# Mutating a minibinder against a tetratricopeptide repeat protein

The target is a tetratricopeptide repeat protein from Rhodobacterales, or possibly one domain of it.

Target sequence: MVSLIVAAFIYIPKYLDEEQRARDNSKGCKQYREFLQTAENWNKLGDTDQAKGVYNIAIDLFRKGKCTRIH

Starting binder: NSEDELEEELNELLEEFMKKNKLMMELVAKLKSKKKKNSKETEKLKEKLEKLFEEIEEIFREIMKLMQKLAEEEEED

Predicted starting complex, target first:
């Protein structure tokens, strides 16, 4: 029977995908996405200096959270 | 340790910043929905928004100070 090898091909990719999703759903990565949206809102209000400042916070949160998905 | 205390203070400021930014966006949307009114209600909204902008800027400055302190401490290994 090939059960262990076949299970590894099915289970390992699923495990890696769940770890990546767990990391991106962490508190820090959720804050990153909220700050990114907040920076966009400041751009829509016409305050690009504030938007850049908030965007820099978002970048720092992305790095510290080790996020994988860029928006 | 002192780095953990700075990170806790930073996290509290980040949450407060987001809370006030969400309120700001709600008030901006409310102000936009009042198309042609120079009413007392509209003037009160503008005044509340001005105060909220000042609070947001103050919190932003505190956040930037803490992030700078944390970055400087991380350079020492």
């Amino acid at each position: 029977m090939v059960s262990l090898i076949v299970a590894a091909f099915i289970y390992i990719p699923k495990y890696l995908d769940e770890e990546q999703r767990a990391r991106d759903n962490s508190k820090g990565c959720k804050q990153y996405r909220e700050f990114l949206q907040t920076a966009e809102n400041w751009n829509k209000l016409g305050d690009t200096d504030q938007a850049k400042g908030v965007y820099n916070i978002a970048i720092d949160l992305f790095r510290k959270g080790k996020c994988t998905r860029i928006h | 340790n002192s780095e953990d205390e700075l990170e806790e203070e930073l996290n509290e400021l980040l949450e407060e910043f987001m809370k006030k930014n969400k309120l700001m966006m709600e008030l901006v949307a409310k102000l936009k929905s009042k198309k042609k009114k120079n009413s007392k209600e509209t003037e009160k909204l503008k005044e509340k928004l001005e105060k909220l902008f000042e609070e947001i800027e103050e919190i932003f400055r505190e956040i930037m100070k803490l992030m700078q302190k944390l970055a400087e401490e991380e350079e020492e290994d």

All structures here, and all judgments of whether a change helps, harms or preserves binding, are computed rather than measured.

1. Q: Is M24R+F60Y+L66V predicted to be a favourable change to the starting binder? A: Yes, and this variant becomes the incumbent, the best design so far and the base for further mutations. On helix 1, R24 keeps methionine's contact with target W42 and trades target L45 for a salt bridge to D47. On helix 2, Y60 lies against target G53 and I57 as phenylalanine did, while position 66 still has no steady contact. Elsewhere, binder E7 and L10 gain target K64, and binder F53 and I56 leave W42. The new charge pairing plausibly helps, but no mutation can be credited alone.

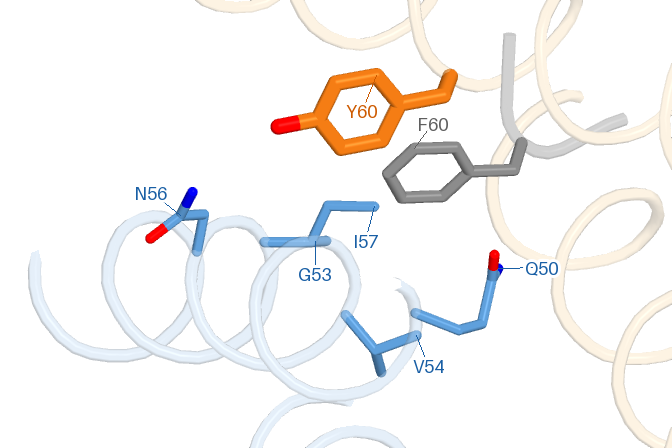
F60Y near target G53, V54 and I57, with the old side chain gray, the new one orange and target residues blue. In every panel, a dashed line is a polar contact in that particular model; the text counts only contacts that most of the models share.

2. Q: Is M18Q+Y60F a stronger or weaker predicted binder than the incumbent? A: Far weaker, with no reliable placement on the target. Binder M18, on helix 1, rests against target E34, F35 and T38, and polar glutamine may suit that partly aromatic patch poorly. Y60F also removes a hydroxyl, so the cause is uncertain.

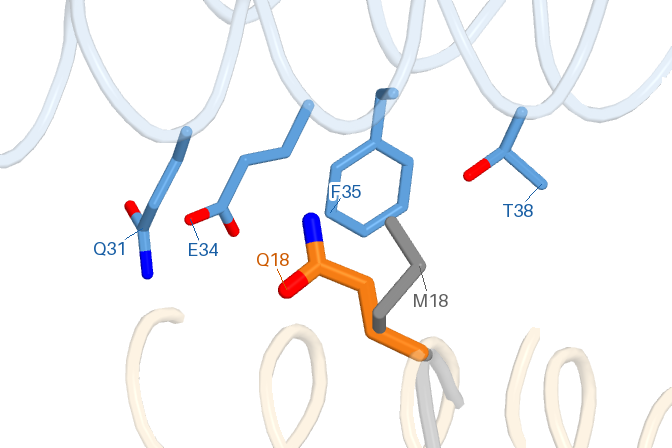
M18Q overlaid on the incumbent's pose, near target E34, F35 and T38.

3. Q: Does M67L outperform the incumbent in modelled binding? A: No, they perform alike, so methionine stays. On helix 2, M67 touches target D60 and L61, while the shorter leucine reaches only D60. Either hydrophobic side chain seems adequate here.

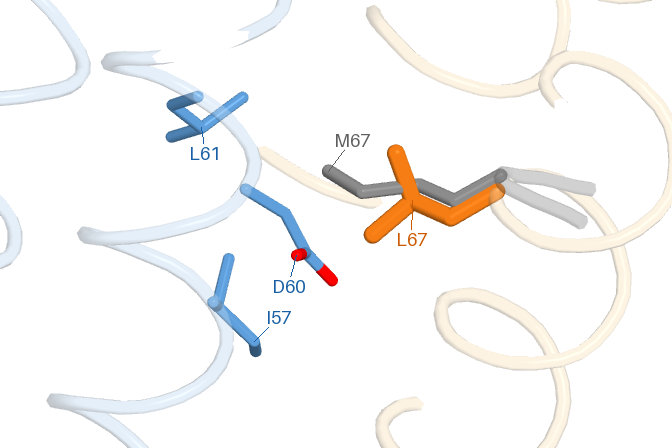
M67L beside target I57, D60 and L61.

4. Q: Do the predictions favour N21S+M25R+I63E? A: No, it is strongly unfavourable, and no convincing complex emerges. In the incumbent, N21 hydrogen-bonds to target W42 and Q50, M25 nestles among target T38, N41, W42 and L45, and I63 meets target I57. Shortening the hydrogen-bonding residue could hurt, as could putting a charge at either hydrophobic contact.

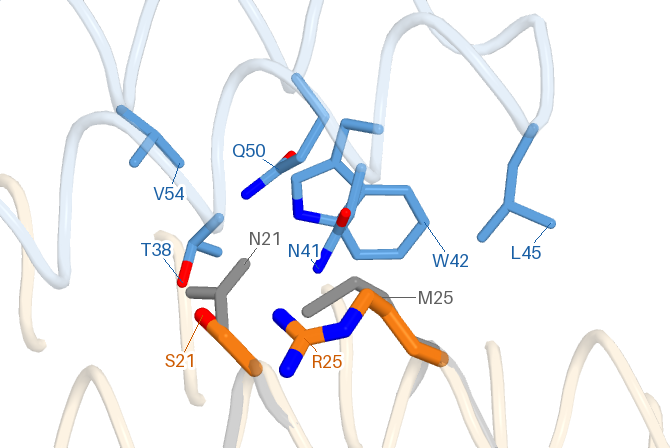
M25R and N21S overlaid on the incumbent's pose, near target T38, N41, W42, L45 and Q50.

5. Q: Is R24D expected to bind more strongly or more weakly than the incumbent? A: More weakly. Aspartate still touches target W42, but the salt bridge to target D47 is gone, as is binder N21's hydrogen bond to target Q50. A negative charge probably sits poorly near D47, where arginine supplies a positive one.

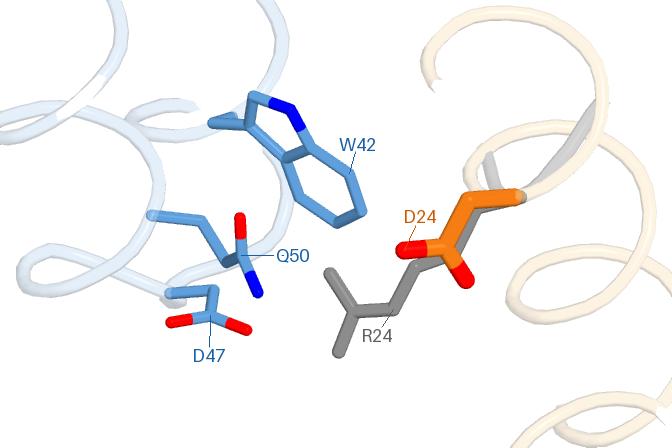
R24D beside target W42, D47 and Q50.

6. Q: Does M18L outperform the incumbent at predicted binding? A: Yes, and it is carried forward. Leucine keeps target E34 and F35 but gives up T38. Binder N21 picks up that contact while losing its hydrogen bond to target Q50. The contacts don't clearly explain the gain, though leucine may offer similar hydrophobic packing with less flexibility to lose.

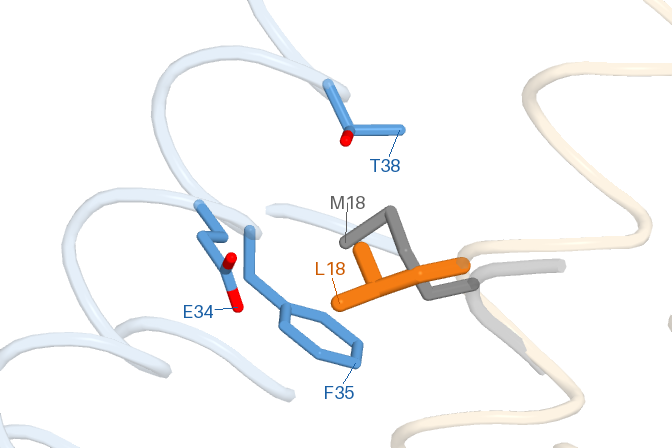
M18L beside target E34, F35 and T38.

7. Q: Is N11S+R24L+M64N computed to be a favourable change? A: No, it is very unfavourable, leaving the binder's position uncertain. The mutations replace N11, which hydrogen-bonds to target Q31, remove the charge that pairs with target D47, and put a polar group where M64 grazes target I57 and D60. This variant cannot separate their effects.

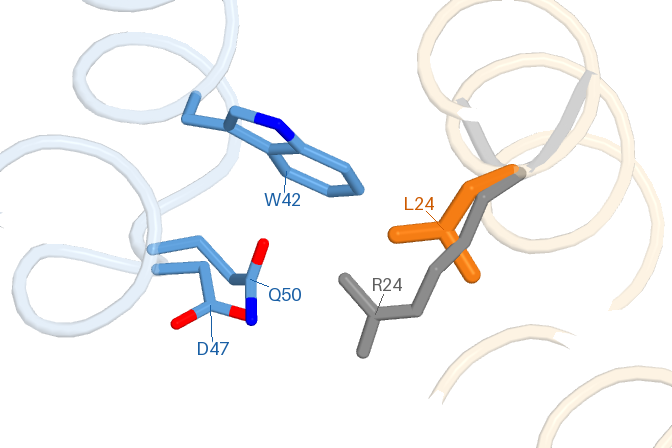
R24L overlaid on the incumbent's pose, near target W42, D47 and Q50.

8. Q: Is L14W+M25I+F53Y a stronger or weaker binder in the predictions? A: Much weaker, without a dependable docking. Binder L14 fits against target F35 and L61, where tryptophan may be too bulky. Branched isoleucine may also lack M25's reach around target W42, and tyrosine adds a hydroxyl where binder F53 meets target Q50.

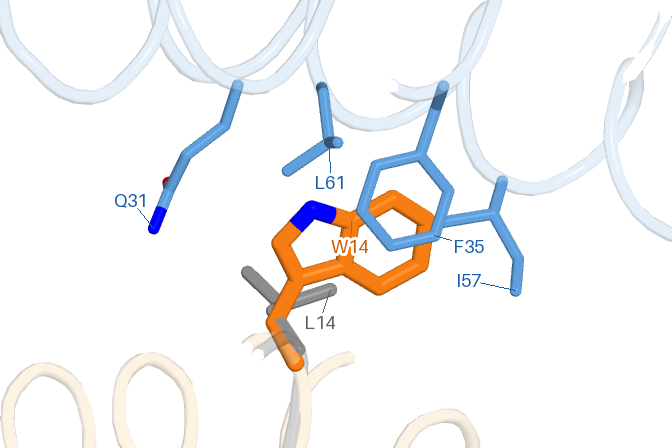
L14W overlaid on the incumbent's pose, near target Q31, F35, I57 and L61.

9. Q: Is L10P+F17M predicted to outperform the incumbent? A: No, it underperforms badly and cannot be placed with confidence. Binder L10 leans on target K64, and binder F17 covers the hydrophobic target residues F35, V54 and I57. Proline could disrupt helix 1, and methionine may fill the ring's space poorly.

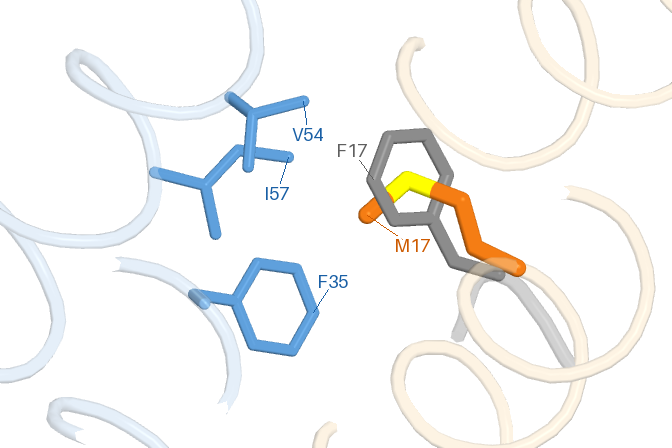
F17M overlaid on the incumbent's pose, near target F35, V54 and I57.

10. Q: Is N11Y+L18E+R24V favourable for modelled binding? A: No, it is highly unfavourable, with no trustworthy bound arrangement. Glutamate would bring a negative charge to where L18 touches target E34 and F35, inviting repulsion. Losing the asparagine that bonds to target Q31, or the arginine that pairs with target D47, could matter as much.

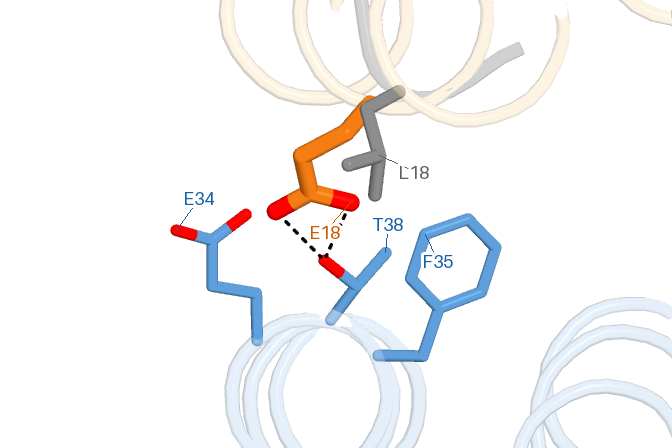
L18E with target E34, F35 and T38.

11. Q: Does N11S alone make a stronger or weaker predicted binder? A: A far weaker one. The shorter serine hydrogen-bonds to target K27 instead of Q31. That modest switch doesn't fully explain so large a drop, but it suggests that the particular partner matters. This mutation may also have contributed to variant 7's decline.

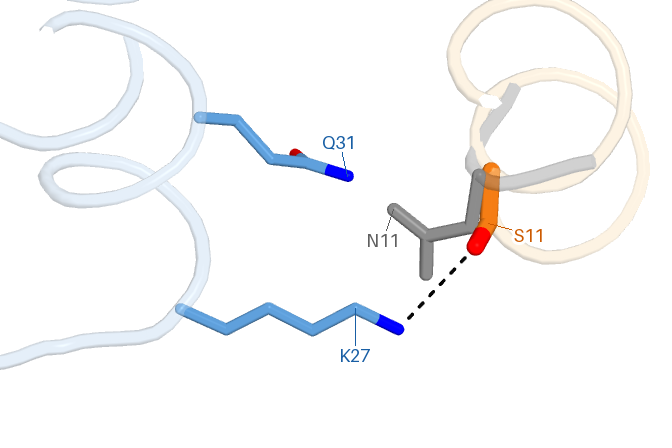
N11S beside target K27 and Q31.

12. Q: Does R24I+V28W+F53M outperform the incumbent in computed binding? A: No, it falls far short. I24 retains target W42 but cannot pair with D47. Binder W28 touches target L45 where valine touched W42, and M53 only brushes target W42, D47 and Q50, where phenylalanine rested on Q50. Binder K32 also loses its hydrogen bond to target L45's backbone. Lost charge pairing and added bulk are both plausible causes.

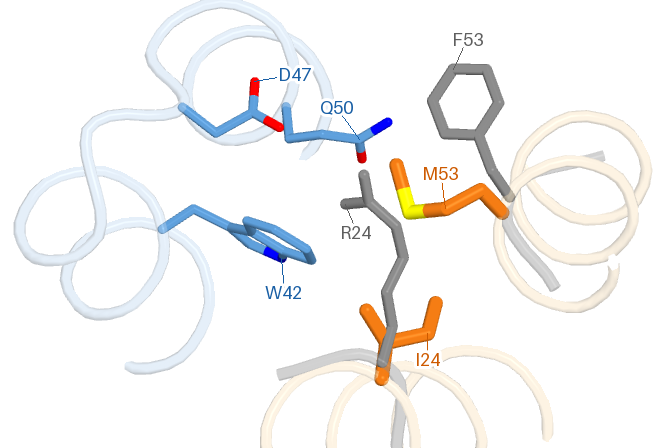
R24I and F53M beside target W42, D47 and Q50.

13. Q: Do the predictions favour L18Y+R24I+M25N? A: No, it fares far worse and yields no credible pose. Tyrosine may crowd L18's spot by target E34 and F35, isoleucine cannot form the salt bridge to target D47, and short, polar asparagine seems a poor substitute for M25 against target W42 and L45.

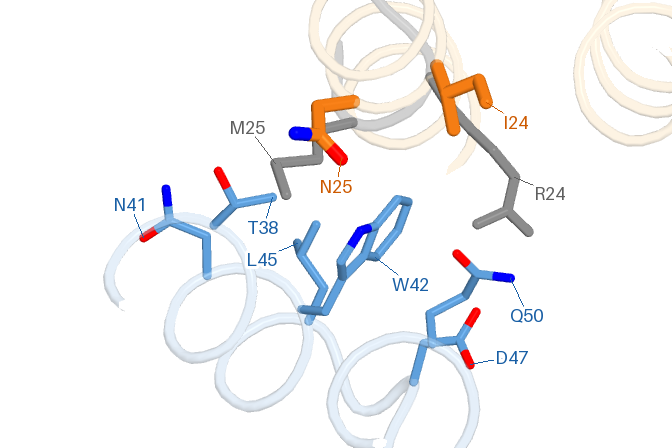
M25N and R24I overlaid on the incumbent's pose, near target T38, N41, W42, L45 and D47.

14. Q: Is L10E+L70I expected to bind more strongly or more weakly? A: Much more weakly. E10 replaces leucine's packing against target K64 with a salt bridge, but binder E7 loses its own bridge to that lysine. On helix 2, position 70 loses a faint K64 contact and M67 leaves target L61. The variant apparently sacrifices packing just to swap one salt bridge for another.

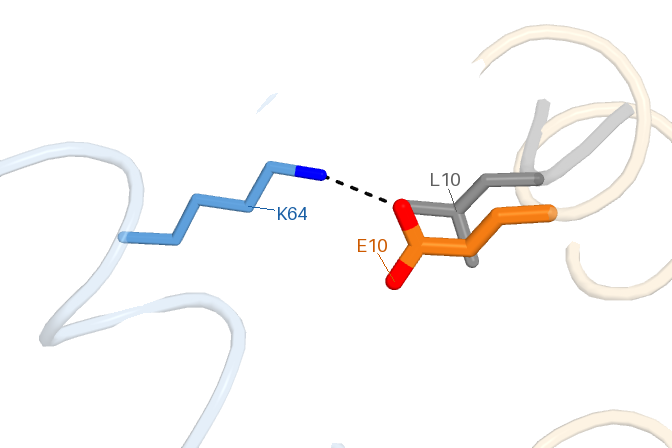
L10E beside target K64.

15. Q: Does V28I+K32R outperform the incumbent at predicted binding? A: Yes, and both mutations are kept. These helix 1 positions retain their partners: I28 touches target W42, and R32 hydrogen-bonds to the backbone of target L45. Binder M64 also settles against target I57. Isoleucine may fill more space and arginine may bond with better geometry, but neither is tested alone.

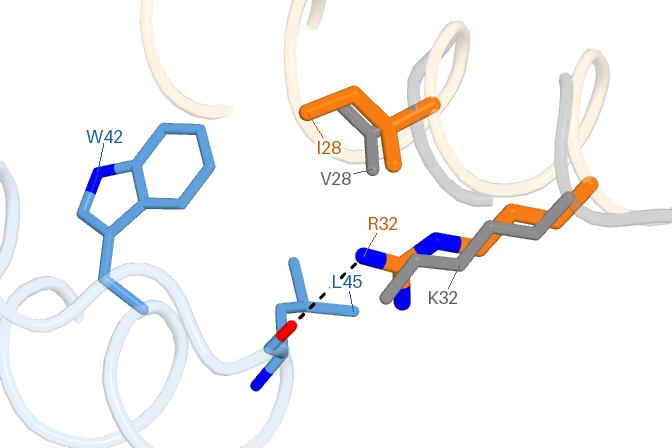
K32R and V28I beside target W42 and L45.

16. Q: Is E57K a favourable change for predicted binding? A: It is neutral, so glutamate stays. On helix 2, E57 hydrogen-bonds to target Q50, whereas lysine finds no lasting partner. That bond appears to contribute little.

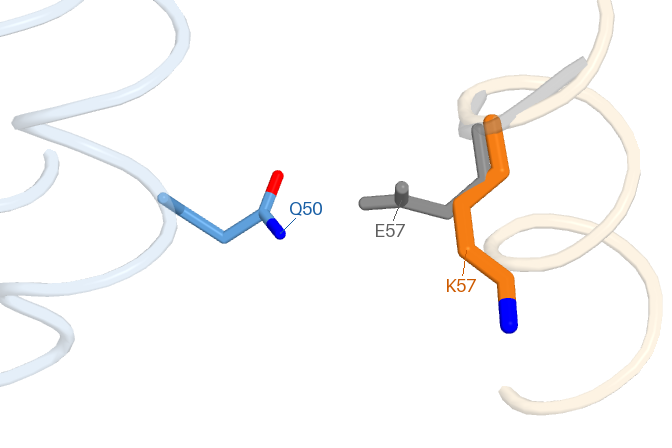
E57K beside target Q50.

The best design overall is variant 15, which carries M18L+M24R+V28I+K32R+F60Y+L66V and is predicted to bind far better than the start, with a confidently modelled interface.

Final binder: NSEDELEEELNELLEEFLKKNKLRMELIAKLRSKKKKNSKETEKLKEKLEKLFEEIEEIYREIMKVMQKLAEEEEED

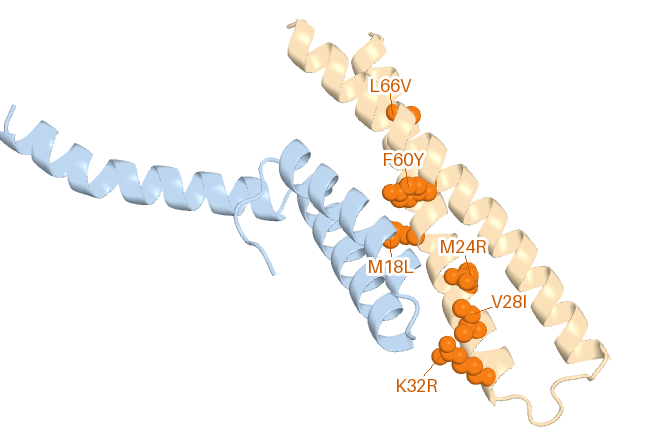
The final complex, with the target pale blue, the binder pale orange and side chains that differ from the start as orange spheres.

Against this target, the predictions favour a hydrophobic stripe along binder helix 1. L14, F17 and L18 surround target F35, with leucine preferred to methionine at 18, while binder M25 and I28 lie against target W42. On helix 2, Y60, I63 and M64 cover target I57, and position 67 accepts methionine or leucine.

They also favour particular polar partners. The clearest cases are binder N11 for target Q31 and binder R24 for target D47. The best design also pairs binder E7 with target K64, N21 with W42, and R32 with the L45 backbone, though none of these is tested alone. Binder E57's hydrogen bond looks dispensable.

The predictions argue against serine at binder position 11 and aspartate at 24. More tentatively, because the evidence comes from combined mutations, they disfavour charged or polar replacements at the packing positions 10, 18, 25 and 63, bulky aromatics at 14, 18 and 28, and proline within helix 1.